Designing a minibinder against an Mth938-like protein

The target is an Mth938-like domain-containing protein from Profftella.

Target sequence: MELKKIINTKHQTIVAYTNYGVKFRNGIFYTKSFLVSPEIDPIFWSINKYNFLTKKDFIHISKFNPSVVILGTGNIQHFIHPKLTYILTQKNIGIECMNNQAACRTYNILVSDDIKAMLALILD

Starting binder: DLYKELKENALDVIDQLMKDAKKKGNKKAYKLAKEYKKKFKKGEYDKSMSDAILELIKLVEKEQ

This is the structural model for those sequences.
Amino acid sequence: MELKKIINTKHQTIVAYTNYGVKFRNGIFYTKSFLVSPEIDPIFWSINKYNFLTKKDFIHISKFNPSVVILGTGNIQHFIHPKLTYILTQKNIGIECMNNQAACRTYNILVSDDIKAMLALILD
Amino acid sequence: DLYKELKENALDVIDQLMKDAKKKGNKKAYKLAKEYKKKFKKGEYDKSMSDAILELIKLVEKEQ
């Protein structure tokens, strides 16, 4: 009987969020900010604090055309002014801001549900 | 290139762990991190290096 669902690959799912970096299921350990989605390997991101975010960052993110962006702003959640994220709203791309631990968990859940999520995680 | 970057990131983590272990007075974690750094500088990045780093992190974060 071939009724078993095809098991999602979890190559870009996160298995540990630590104060020193993030470990992915495939053994990759990242210490600096990154962008990731189910279809891409983590891309290095030079932003190390939420207050360095600019409109250009969100324009770049929008070009990947995700359904939703999960933005981890650091160890605690920080407010991101809508003027920075406006391009996402214009494209009907959702955005959710939260602390990094919550962002990693939310990303993993969305990926397991086959949602085209992008995780943008700021590590300092 | 990819493996080189991953190895450099991993060694940077070990350096930070040594710094934090010394600051906390965690001599066990400091010595272990130093041993791993020496061992891993010679090799290619692999899963065992990643697992060792996670183990070191738990050791440093668990102590005070």

All structures and outcomes here are computer predictions, untested by experiment.

What does L6E/M18K/G43D do to the starting binder? It is predicted to bind worse, with no reliable pose. Binder L6, in the first helix, lies against target Y30, while M18 and G43 make no steady contact. A charge may suit that aromatic neighbor poorly, though any of the substitutions could be responsible.

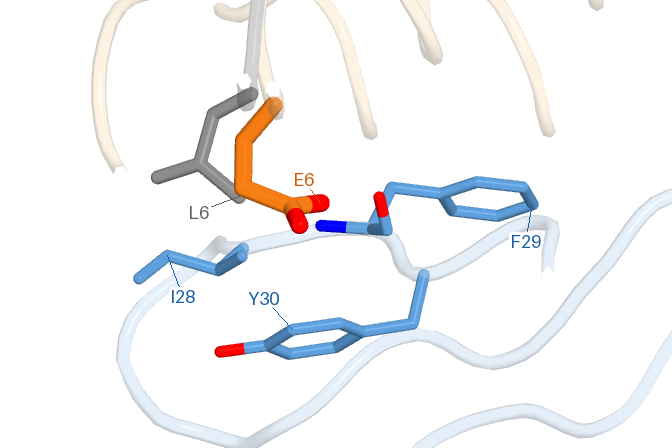
L6E near target I28, F29 and Y30, with the old side chain gray, the new orange and target residues blue. Here and below, any dashes link polar atoms that lie close in one sampled model; a bond that most other predictions lack is treated as absent in the text.

How does D20Q/Y45R/L54Y fare? Predicted binding is weaker, and the binder cannot be placed with confidence. Originally, binder D20 hydrogen-bonds to target Y20, loop residue Y45 to the backbone of target G27, and L54 in the third helix touches target A16. This trial cannot separate their contributions.

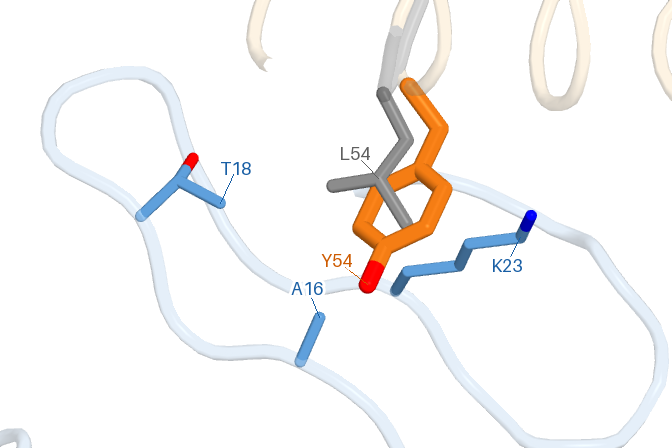
L54Y beside target A16, T18 and K23.

What about D51E alone? This too is predicted to bind worse, without a dependable pose. Binder D51 forms a salt bridge with target K23. Glutamate keeps the charge but adds a methylene group, suggesting that reach matters here.

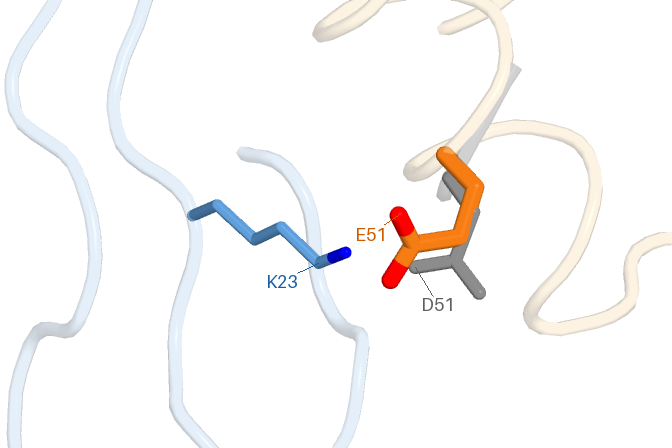
D51E near target K23, with the variant overlaid on the earlier pose.

Where does L6M/L17V/L54Y leave us? It is predicted to bind about as well, so the starting design remains the running best. Binder M6 and V17 keep their predecessors' contacts with target Y30 and Y20. The larger Y54 extends from target A16 to T18 and K23, and binder K47 no longer sits near the like-charged K23. Tyrosine can evidently fit at 54, without a net gain in this combination.

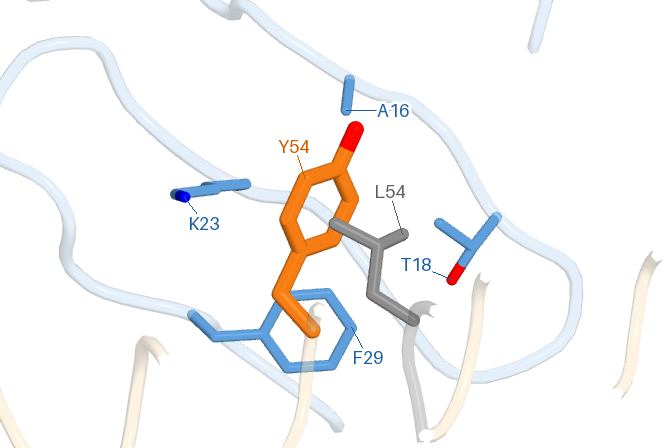
L54Y among target A16, T18, K23 and F29.

What happens with Y45I/D51Y/I57E? The variant is predicted to bind more weakly and finds no convincing pose. It removes the side chains that bond to target G27 and K23, and puts a charge where binder I57 nestles against target T18, Y20 and F29. Burying a carboxylate there is probably costly.

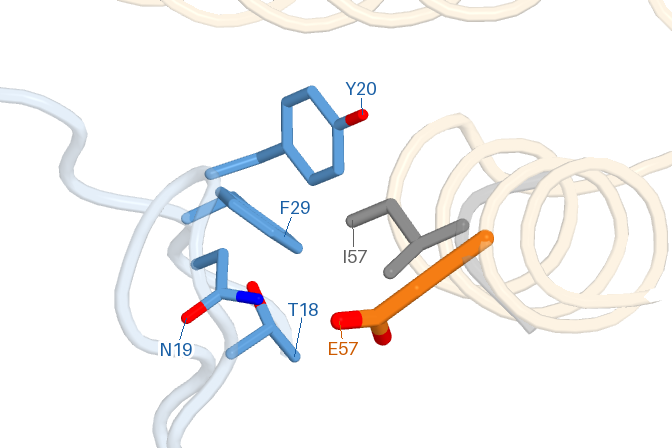
I57E near target T18, N19, Y20 and F29, with the variant overlaid on the earlier pose.

And L2Y/E5Q/D12E, in the first helix? This design is predicted to bind better and becomes the running best. None of the old residues touches the target steadily. Now binder Y2 lies against target Y30 and F44 and hydrogen-bonds to Y30 and the P42 backbone. Binder Q5 also meets F44, and the longer E12 reaches a salt bridge with target K32. The broader interface plausibly explains the gain.

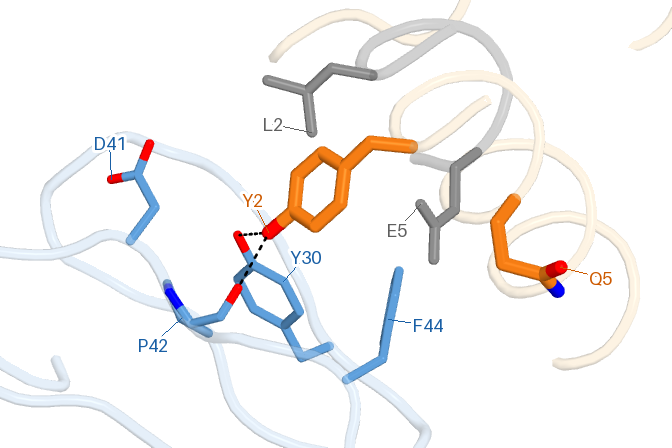
L2Y and E5Q beside target Y30, D41, P42 and F44.

What does Y45M do to this design? It is predicted to bind worse. Binder Y45 now rests on target I28 and hydrogen-bonds to the F29 backbone, whereas methionine makes no steady contact. Binder S50 also loses its bond to that backbone, although binder N9 gains contact with target T31. A rigid ring may brace this loop better than a flexible chain.

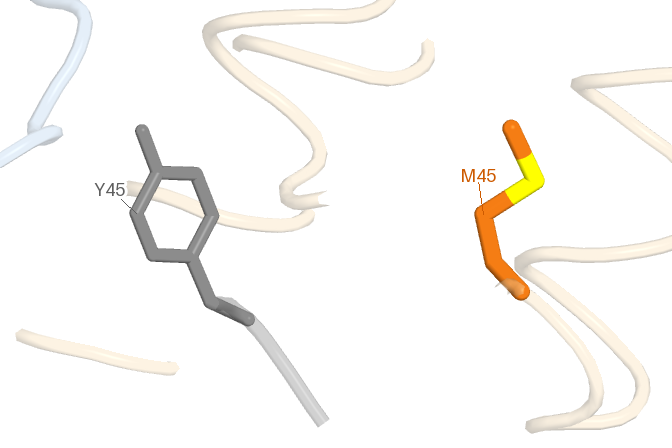
Y45M, with the old binder overlaid on the new pose and no target residue close enough to draw.

How does D20P/I53L/L54K compare? It is predicted to bind far worse, with no trustworthy pose. Proline cannot supply binder D20's hydrogen bond to target Y20 and tends to disrupt helices. Binder I53 touches target F29, and L54 touches target A16 and K23, so lysine at 54 could also bring repulsion.

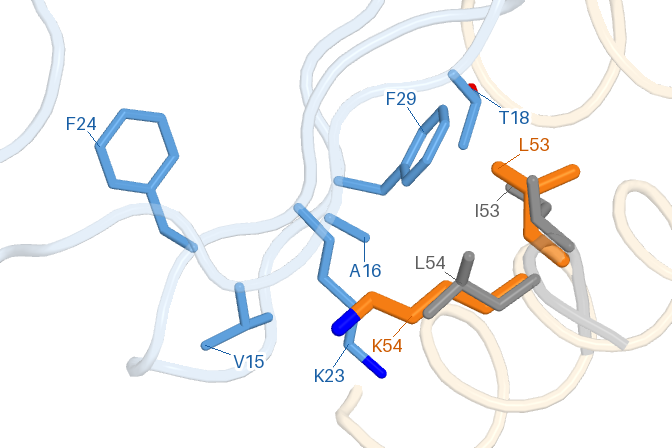
I53L and L54K near target A16, K23 and F29, with the variant overlaid on the earlier pose.

What follows from Y2I/D20L/I57F? Predicted binding is far weaker, and the pose is uncertain. Isoleucine and leucine cannot make the side-chain hydrogen bonds of binder Y2 and D20. Phenylalanine may also crowd the space that binder I57 fills against target T18, Y20 and F29.

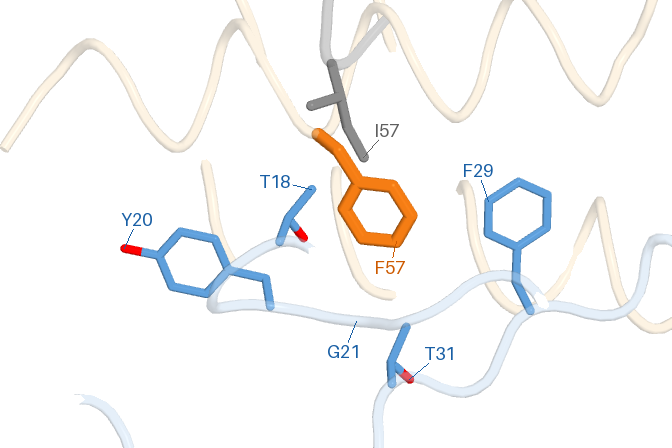
I57F among target T18, Y20, G21, F29 and T31.

What about K47Y/I57K/E61Y, all in the third helix? The design is predicted to bind far worse and has no settled placement. Binder K47 touches target G27 but sits near the like-charged K23. Any relief from replacing it is perhaps outweighed by putting a charge at 57 and replacing E61, which hydrogen-bonds to target N19.

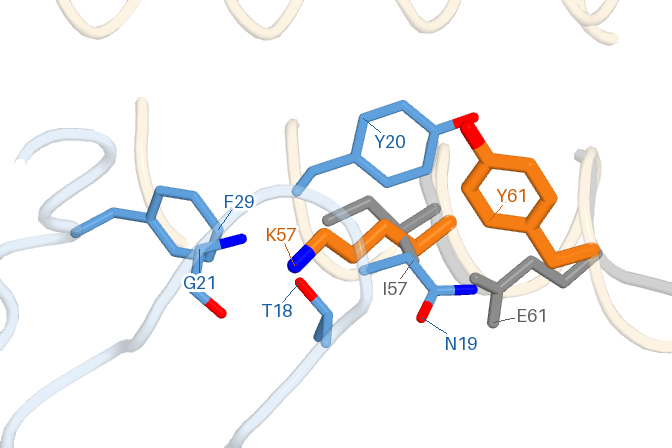
I57K and E61Y near target T18, N19, Y20 and F29, with the variant overlaid on the earlier pose.

What does I14V do? It is predicted to bind more tightly and is carried forward. Neither side chain, in the first helix, contacts the target steadily. The pose shifts, however, and binder Y2 leaves target Y30 and P42 for I28 and N26, hydrogen-bonding to the N26 backbone. The effect seems indirect, and the contacts do not explain it.

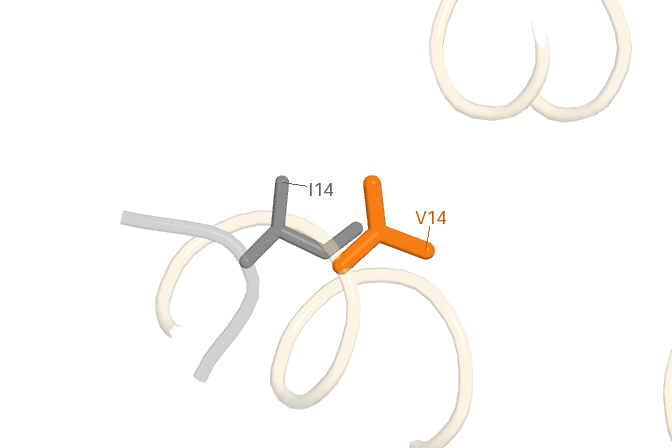
I14V, with no target residue close enough to draw.

And the same substitution at another site, I57V? This one is predicted to bind more weakly. Binder V57 still touches target T18, Y20 and F29, but the pose shifts and binder Y2 swings back toward target Y30, P42 and F44. Valine, a carbon smaller, probably fills this patch less completely.

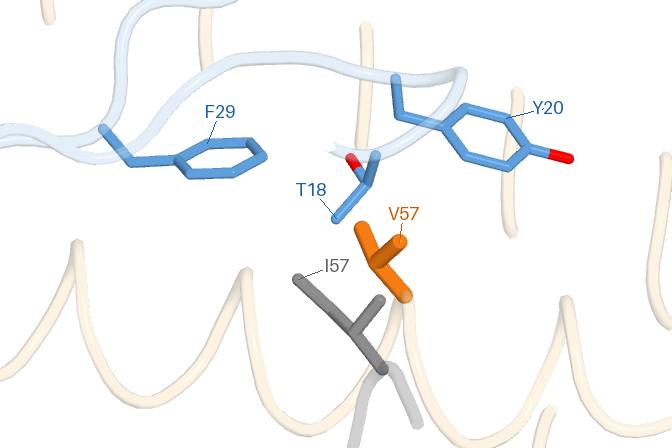
I57V against target T18, Y20 and F29.

How does V13G/L17T/E61A turn out? It is predicted to bind far worse, leaving no credible pose. In the running best, binder V13 touches target F29, L17 touches target Y20, and E61 meets target T18 and hydrogen-bonds to the N19 backbone. The replacements offer less surface, and glycine may also loosen the helix.

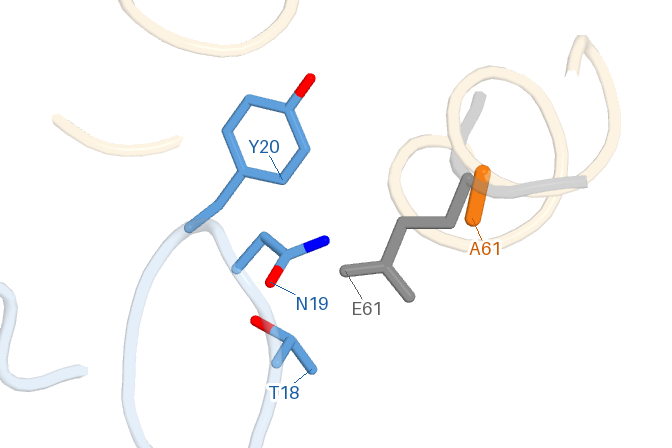
E61A near target T18, N19 and Y20, with the variant overlaid on the earlier pose.

What comes of L6F/D20L/S50W? Much weaker binding is predicted, without a clear pose. Binder L6 lies against target G27 and I28, and D20 bonds to target Y20. The small binder S50 hydrogen-bonds to target K23 and the G27 backbone, an approach so close that tryptophan is unlikely to fit.

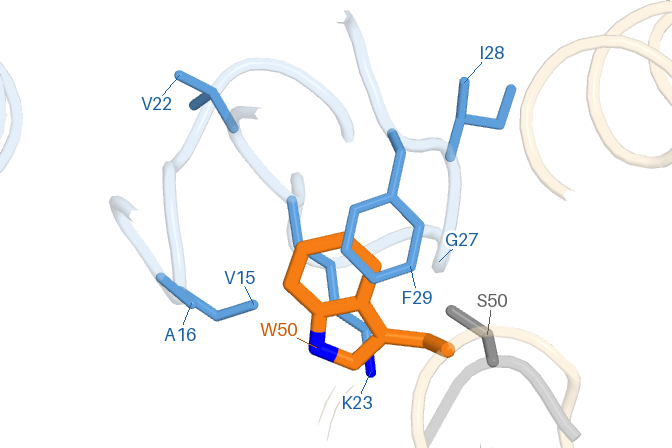
S50W near target K23, G27, I28 and F29, with the variant overlaid on the earlier pose.

What of L6M/L54I/V60L, which keeps each position hydrophobic? It is predicted to bind far worse, with no reliable placement. Binder L6 touches target G27 and I28, L54 touches target A16 and K23, and V60 touches target Y20. Methionine at 6 was tolerated earlier, in another background, so the altered shapes at 54 or 60 may matter more. The contacts cannot settle it.

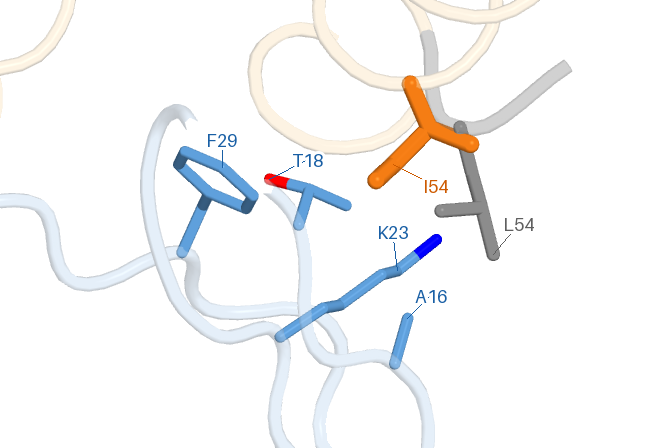
L54I beside target A16, T18, K23 and F29.

How does D51W/I57F/V60Y do? It is predicted to bind far more weakly, and no convincing pose emerges. Tryptophan cannot form binder D51's salt bridge with target K23, and the rings at 57 and 60 both replace smaller side chains touching target Y20. Crowding is a plausible cause.

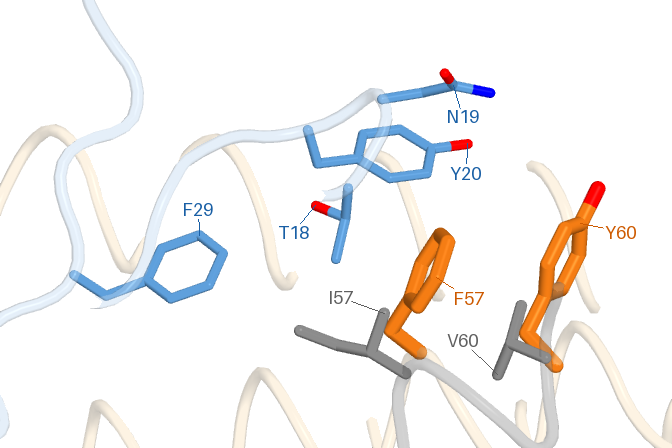
I57F and V60Y near target T18, N19, Y20 and F29.

What happens with K39E/Y45F/D51N? This design is predicted to bind far better and becomes the running best. Binder position 39, in the second helix, stays off the interface. Binder F45 rests on target I28, where Y45 had lost steady contact, and N51 replaces the salt bridge to target K23 with a hydrogen bond. The pose shifts, returning binder Y2 to target Y30 and P42. No substitution can be credited alone, but apparently 45 needs no hydroxyl and 51 no charge.

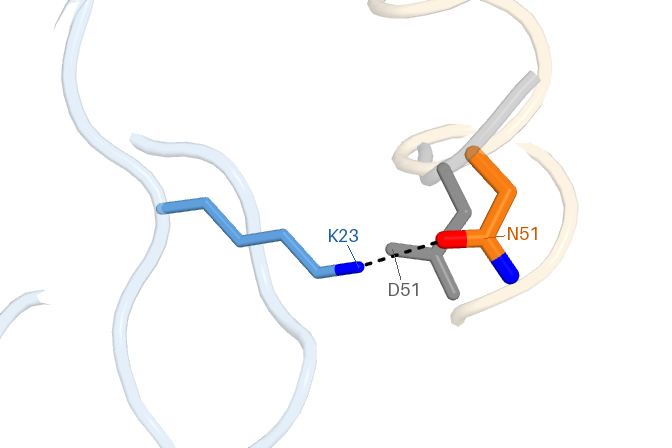
D51N beside target K23, with the old binder overlaid on the new pose.

And Q5N/L6I/E12D? It is predicted to bind far worse. The shorter binder N5 and D12 lose target F44 and the K32 salt bridge, respectively. Binder I6 keeps target I28 but loses Y30 and F44, and binder Y2 loses its hydrogen bonds to target Y30 and P42. Despite new contacts with target Y20 and G27 from binder Q16 and S50, the first helix seems to need its former reach.

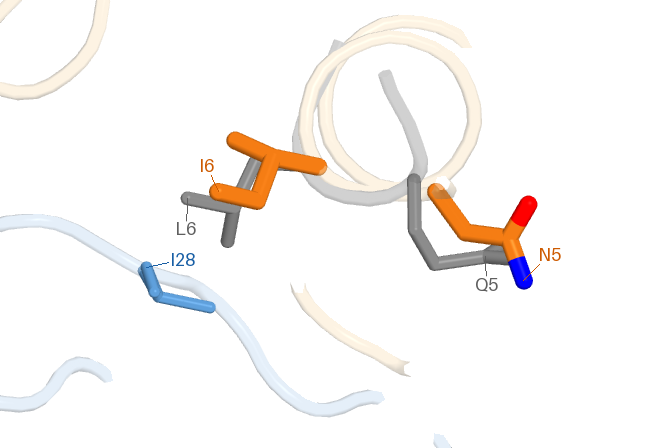
Q5N and L6I with target I28, the old binder overlaid on the new pose.

The best design overall carries L2Y/E5Q/D12E/I14V/K39E/Y45F/D51N. It is predicted to bind far better than the start, with a confidently modelled interface.

Final binder: DYYKQLKENALEVVDQLMKDAKKKGNKKAYKLAKEYKKEFKKGEFDKSMSNAILELIKLVEKEQ

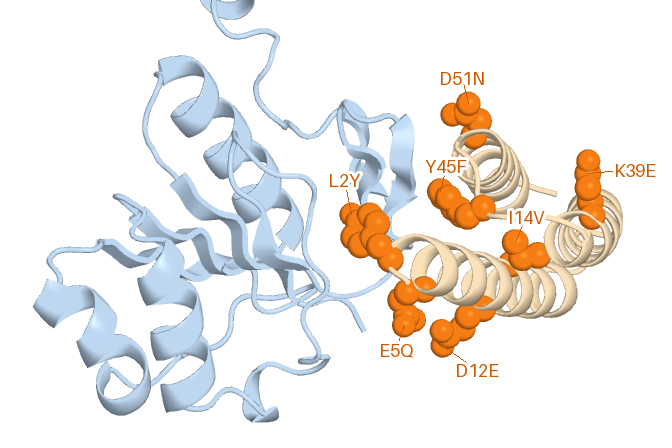
The final complex, with the target pale blue, the binder pale orange and side chains that differ from the start as orange spheres.

What, then, does this target want? The predictions favor hydrophobic cover for target T18, Y20 and F29, centered on binder I57 and flanked by V13, L17, I53 and L54. They favor an aromatic ring at binder 45 against target I28, and binder Y2, Q5 and L6 around target Y30 and F44. Away from the interface, valine is preferred to isoleucine at binder 14.

Polar partners appear to need the proper length: a long E12 for target K32, a short N51 for target K23, and a small S50 against the target backbone. Binder D20 and E61 supply hydrogen bonds to target Y20 and N19. The predictions argue against shrinking 57 or lengthening 51. Less certainly, since these substitutions came in groups, they discourage charge or bulk at 57, bulk at 50, shorter side chains at 5 and 12, and proline or glycine in the first helix.